Recognition of PTS sugar transporter subunit IIA by a minibinder

The target, PTS sugar transporter subunit IIA from Lactobacillales: MIGIVVTGHGNFPSGLAQATEMIAGSQKAFEVVGLQERESLESLESRLNEAVKGVCGSDGCVIFADLMGGSPSKEALDIAANNDNIEVVVGVNLPILIEATLARQFMNSPQELAKLAIQSGQAAIAYMKEIINRQSPAAFSLADD

The starting binder, of 63 residues: MFDALREAVFAEHLELHKRAYEENLGDPELSLRLRLEVIAGLTESMAAIHRAQAEAIARGEPQ

The predicted pose of the binder on its target:
């Protein structure tokens, strides 16, 4: 099974992981590492390496980080640079993690899982009034113009 | 009881999700649309289970 690590600032990773498990159920090979406000970069690095080691078996893993350029994503990239079976995704959201937890049950490539999860996460962001108006029968009747 | 319901709902939607992916390898846009619909259905089902369990907890009933 492809491992999953969620990292980022403060309680963002633990909150996102809890929400994921509310939708997708209890998850194995699924760990969180939140950068604490006064945490040293050395401590963050150690905790992130431990989490990755705990979930990254022969199928590899994907590290999902909150923001490009933050310490969590930089540490994740350093780890991935040393292992071809570790991929990094930045800008994680809840739909990304739901896709990843479902698709890893039948996918075995961390690269393909990352791409699929990004696709779903991007498509799930929507301005709902625009979606509702497009589905209205009145909107369809305006197609004559 | 609620844990068993969650497991059953997850297993059902996982199978639907897997089929949406595997049956549409040549049509990425259809695959994406169907997988998002499966995720929406999973979310709705888990929300219903959550509401039922919250009501049971409020009444002091077994989980």

The site is largely helical. Binder helix 1 runs from target A24 across L102, Q105 and F106 to L116, while helix 2 meets target I23, I98 and the stretch from L116 to A123. Both helices contact the acidic target residue E99. All structures and binding effects here are computed estimates, still to be confirmed by experiment. Each trial alters the reference, the best design so far, and is judged against it.

Trial 1. Under the F10R and K18R variant, interaction with the target is predicted to be favoured. On helix 1, F10 lies against target A24 and L102. R10 gives up L102, rests on A24 and G25, and hydrogen-bonds to the backbone of target M22 and I23, which a phenyl ring cannot do. R18 touches target F106, as the lysine does. The new hydrogen bonds may outweigh the packing lost by binder L14, L42 and T43, but neither substitution can be credited separately. Both enter the reference.

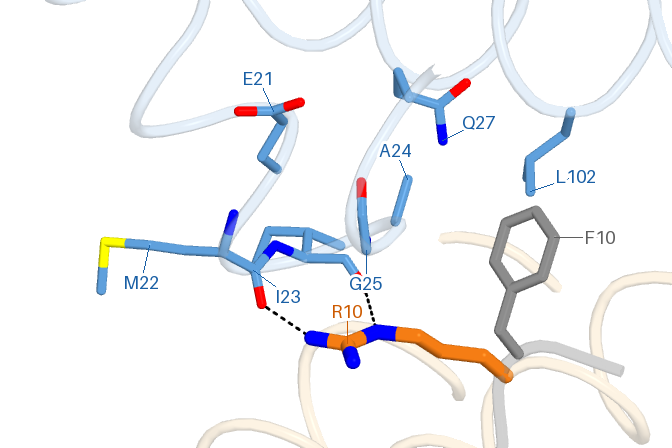
F10R beside target M22, I23, A24 and G25, with the old side chain in gray, the new one in orange and target residues in blue. Only one of the repeated predictions is pictured each time, with dashes for its possible hydrogen bonds; the text goes by what most predictions agree on, which may be fewer bonds.

Trial 2. The R35Q and I39V substitutions greatly reduce predicted affinity for the target. In the reference, R35 on helix 2 forms a salt bridge with target E99 and hydrogen-bonds to Q119 and S120, while binder I39 sits against target I98, E99 and L102. The variant cannot be placed on the target with confidence. Removing a charge and shortening two neighbouring side chains may leave the helix poorly anchored. Neither substitution is kept.

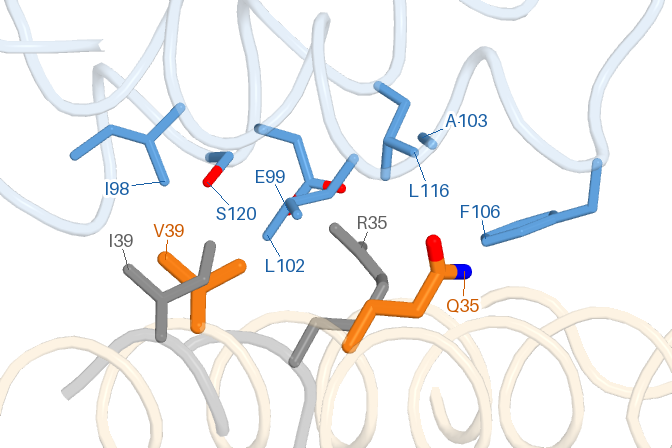
R35Q and I39V near target I98, E99, L102, L116 and S120.

Trial 3. The modelled interaction between the target and the H17M variant benefits. H17, on helix 1, hydrogen-bonds to target E99 and touches L102, A103 and F106. Methionine gives up that bond and packs against E99, L102 and F106. Binder Y21 now hydrogen-bonds to E99, and binder L14 regains target F106, although binder I39 loses some packing. A flexible nonpolar chain probably suits this hydrophobic patch, with the tyrosine taking over the polar role. M17 joins the reference.

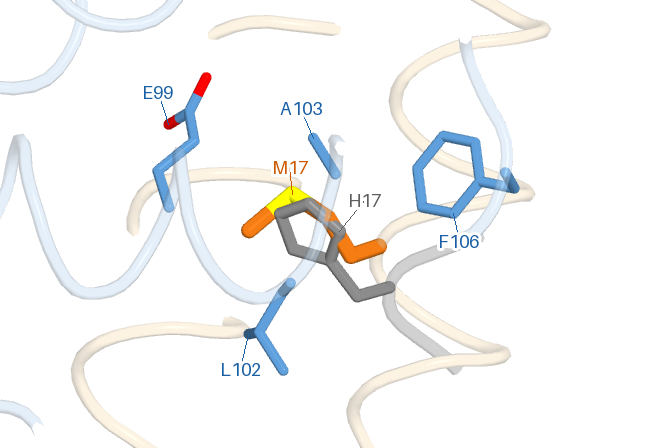
H17M among target E99, L102, A103 and F106.

Trial 4. Against the target, L36Q is expected to make for a worse binder. L36, on helix 2, covers target S120, A123 and A124, whereas glutamine reaches only A123. These small residues offer a surface that probably suits leucine better than an amide, which finds no hydrogen-bond partner there. Binder Y21 also loses its bond to target E99. The reference keeps L36.

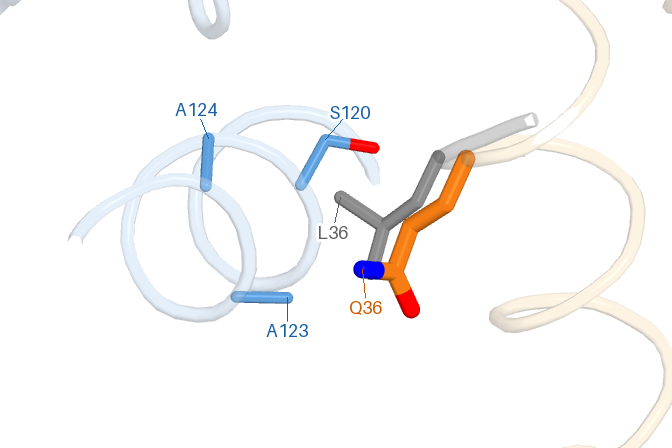
L36Q facing target S120, A123 and A124.

Trial 5. Under the R35N variant, predicted interaction with the target is strongly disfavoured. R35 pairs with target E99, packs against L116, and hydrogen-bonds to Q119, S120 and the L116 backbone. Asparagine manages only a hydrogen bond to E99, and binder M17 and Y21 lose contact with that glutamate. This isolated substitution suggests that arginine's charge and reach tie two target helices to the binder in a way a short neutral chain cannot. R35 stays.

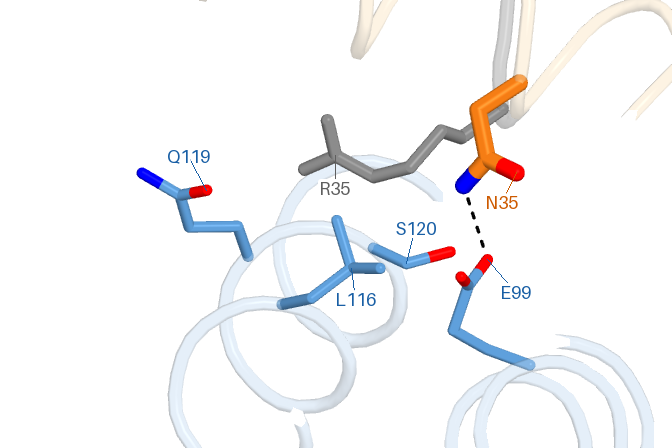
R35N with target E99, L116, Q119 and S120.

Trial 6. The R18I substitution sharply reduces computed affinity for the target. R18 lies against target F106, but isoleucine makes no lasting contact and the binder shifts position. Binder R10 loses its bond to the target M22 backbone, and binder L14 and M17 both leave target L102. The branched side chain may fit poorly beside F106 and so unsettle helix 1, which would explain why the cost exceeds what the local contact suggests. R18 is retained.

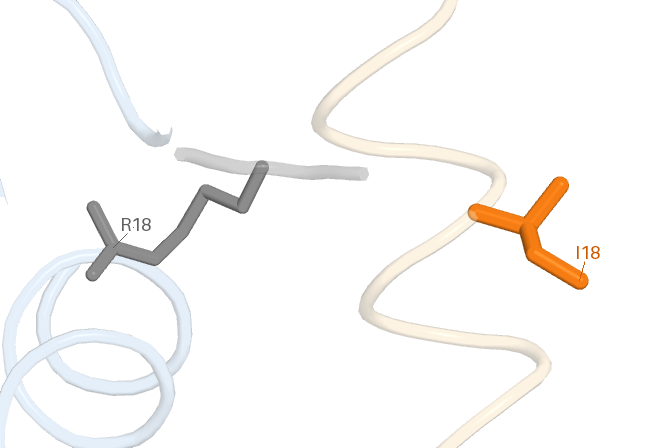
R18I, with the old binder laid onto the new pose and no target residue near enough to be drawn.

Trial 7. The predicted interaction between the target and the L14F variant suffers. L14, on helix 1, fits against target L102, Q105 and F106. Phenylalanine keeps Q105 and F106 but misses L102. Further along the helix, binder E22 and L25 gain contacts while binder N24 loses target L116. Since both side chains are hydrophobic, shape is the likelier cause, with the flat ring seating less well than leucine. L14 remains.

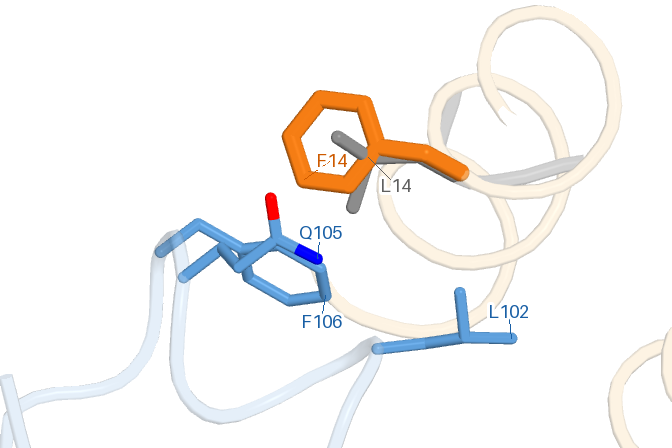
L14F against target L102, Q105 and F106.

Trial 8. Against the target, R10Q with R18A makes for a much worse binder in the prediction. Q10 touches target A24 but lacks the backbone hydrogen bonds of R10. A18 still contacts target F106, though with only a methyl group to offer. Binder M17 and Y21 also lose their packing on target E99. Helix 1 is plausibly loosened at both substituted positions, but their shares cannot be separated. Both arginines stay.

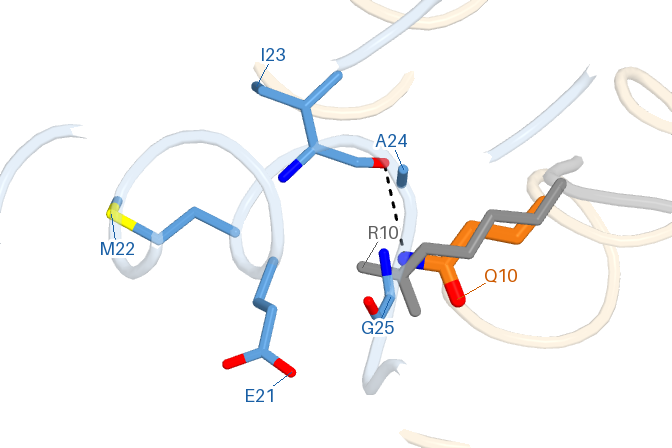
R10Q beside target M22, I23, A24 and G25.

Trial 9. Under the L32S and L36W variant, interaction with the target is expected to be heavily disfavoured. L32, on helix 2, spans target Q119, S120 and A123, whereas serine only grazes Q119. W36 keeps target A123 and A124 but loses S120, and binder Y21 trades its hydrogen bond to target E99 for one to E112. Extra bulk at one position apparently fails to replace the coverage of two leucines. The pair is discarded.

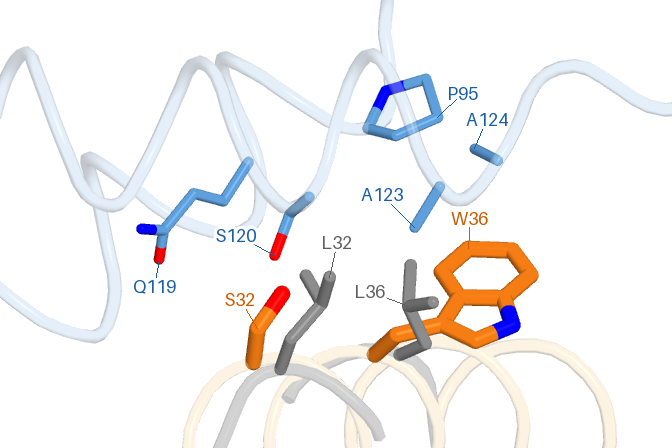
L32S and L36W near target Q119, S120, A123 and A124.

Trial 10. The L25K substitution reduces modelled affinity for the target. Neither leucine nor lysine makes a persistent target contact from this helix 1 position. Binder Y21 loses target E99 and A103, while binder I39 gains E99. Any effect seems indirect, and the contacts do not reveal its cause. The reference keeps L25.

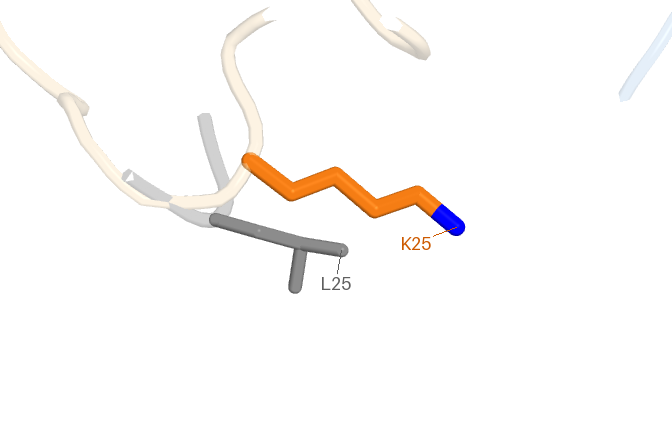
L25K, with no target residue close enough to be drawn.

Trial 11. The computed interaction between the target and the M17R and Y21W variant suffers badly. In the reference, M17 lies on target E99, L102 and F106, and Y21 hydrogen-bonds to E99 while touching A103, F106, M107 and L116. No reliable bound arrangement emerges for the variant. Although arginine could in principle pair with E99, a charge in this hydrophobic patch, a larger ring without a hydroxyl, or both may disrupt the fit. Neither is carried forward.

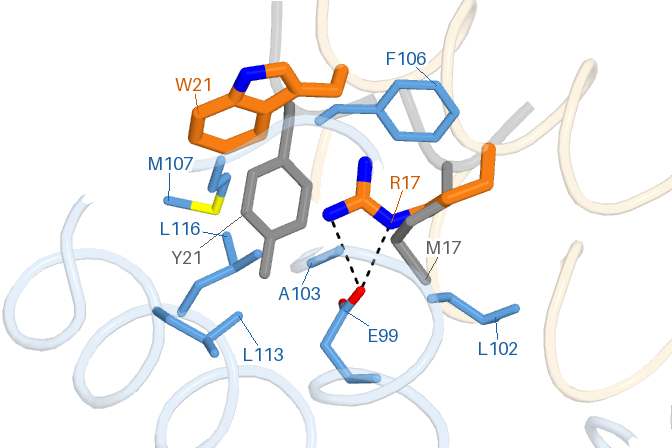
M17R and Y21W near target E99, L102, A103, F106, M107 and L116.

Trial 12. Against the target, R10Q with L14V is predicted to make for a worse binder. Q10 hydrogen-bonds to the backbone of target I23 but not M22, and loses G25. V14 holds target L102 and Q105 but falls short of F106. Binder Y21 again switches from target E99 to E112. Each shorter side chain preserves only part of its predecessor's role, which may account for the decline. The reference is unchanged.

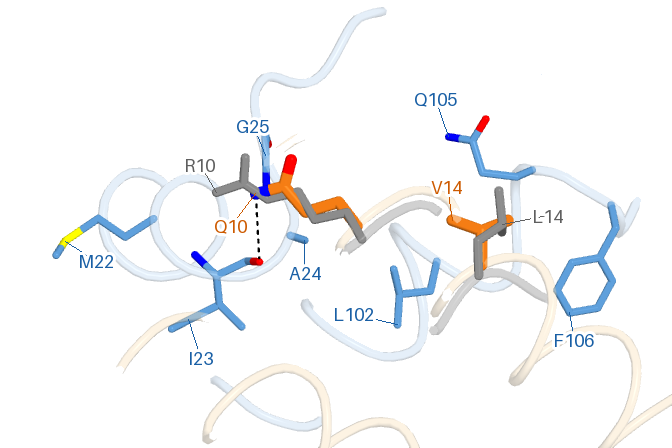
R10Q and L14V with target M22, I23, A24, L102, Q105 and F106.

Trial 13. Under the R10Y and R35I variant, modelled interaction with the target is strongly disfavoured. The substitutions remove the arginine that bonds to the target M22 and I23 backbone and the one that pairs with target E99, and the binder's placement becomes uncertain. Isoleucine can form neither a salt bridge nor side-chain hydrogen bonds. Given trial 5, losing R35 may be enough to explain the result, so little can be concluded about tyrosine. Both are dropped.

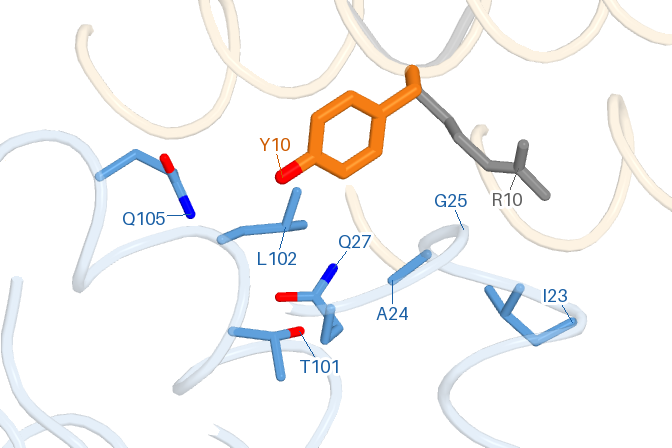
R10Y near target I23, A24, G25 and L102.

Trial 14. The L14E substitution greatly reduces predicted affinity for the target. Of leucine's partners, target L102, Q105 and F106, glutamate retains only Q105. Binder Y21 also moves from target E99 to E112. A carboxylate is costly to strip of water and probably avoids the nonpolar L102 and F106, leaving them less well covered. L14 stays.

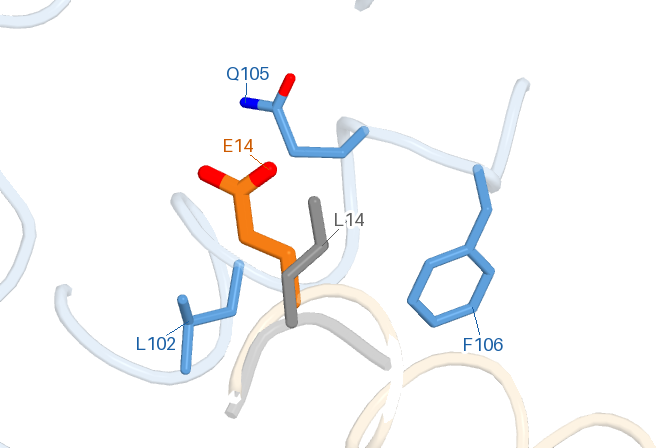
L14E beside target L102, Q105 and F106.

Trial 15. The interaction between the target and the Y21H variant is expected to suffer. Histidine keeps target F106 and L116 but loses A103, M107 and the hydrogen bond to E99. Binder N24 and R35 each give up a contact with target L116, and binder L32 leaves S120. The smaller ring appears too short to combine tyrosine's broad packing with its polar link. Y21 is retained.

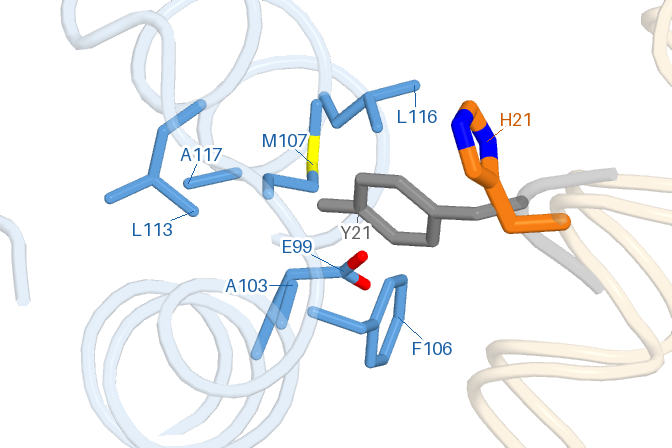
Y21H among target E99, A103, F106, M107 and L116.

Trial 16. Against the target, R10A with L14S makes for a far worse predicted binder. A10 has no side-chain hydrogen bonds and merely brushes target A24, G25 and L102. S14 bonds to the target L102 backbone and touches Q105, but loses the packing on L102 and F106. Binder Y21 also leaves target E99. The new bond seems poor compensation for so much lost contact. Neither substitution is adopted.

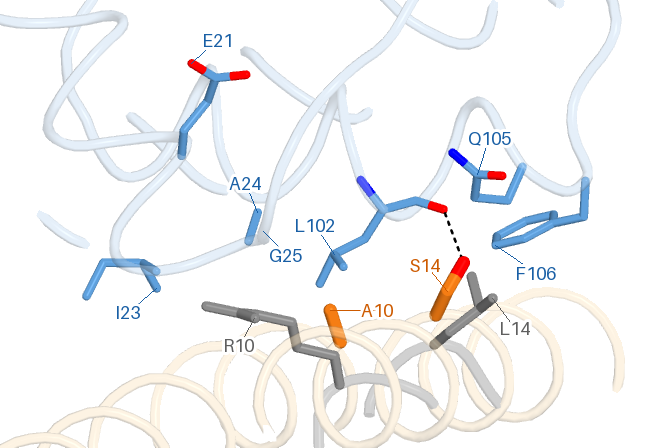
R10A and L14S near target I23, A24, G25, L102, Q105 and F106.

Trial 17. Under the L14M and N24A variant, computed interaction with the target is heavily disfavoured. M14, like phenylalanine before it, touches target Q105 and F106 but misses L102. On helix 1, binder N24 rests against target L116, a contact that alanine does not sustain. Binder R35 and I39 also lose some packing. These modest changes do not fully explain so large a decline, nor show which substitution matters more. The reference stands.

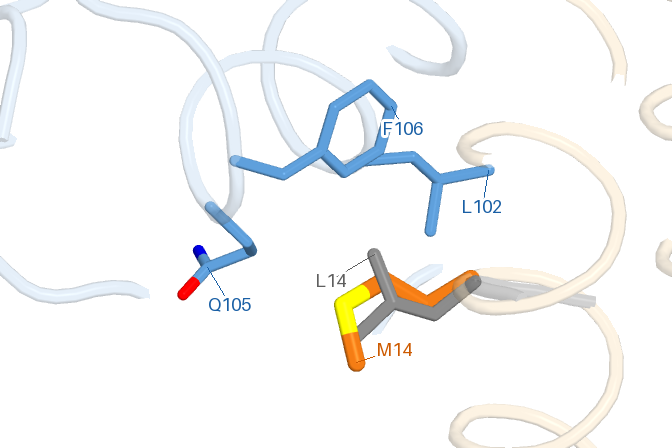
L14M against target L102, Q105 and F106.

The best design is that of trial 3, carrying F10R, H17M and K18R. It is predicted to bind far better than the starting design, with a confidently modelled interface.

Its sequence: MFDALREAVRAEHLELMRRAYEENLGDPELSLRLRLEVIAGLTESMAAIHRAQAEAIARGEPQ

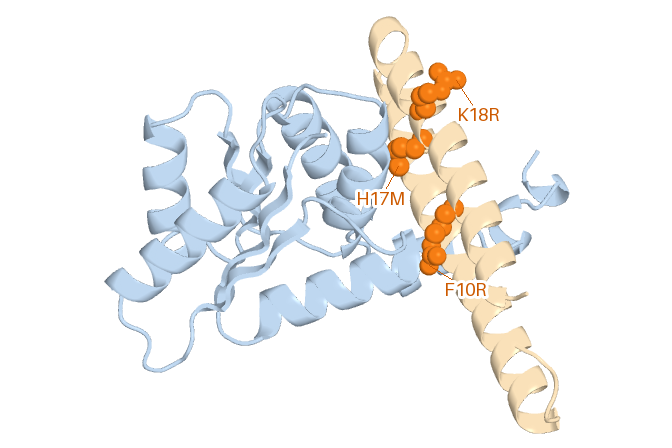
The whole final complex, with the target in pale blue, the binder in pale orange and the side chains that differ from the start as orange spheres.

The predictions favour a binder that covers the hydrophobic surface around target L102 and F106 while giving E99 polar partners. On helix 1, this means leucine at 14, flexible methionine at 17, and tyrosine at 21 to combine packing with a hydrogen bond. Arginine is preferred at 18, beside target F106, and at 10, where it reaches the target M22 and I23 backbone, although position 10 is never varied alone. On helix 2, the predictions favour arginine at 35 to link target E99 with L116, Q119 and S120, and leucines at 32 and 36 over the surface around target A123. Binder I39 completes the interface against target P95 and I98, as do binder L42 and M46 against target I23, though their individual contributions are untested.

The changes to avoid, by these predictions, are a shorter, neutral residue at 35, a charged or aromatic one at 14, isoleucine at 18, a smaller ring at 21 and a polar amide at 36. Even position 25, which has no steady target contact, fares worse with lysine than with leucine.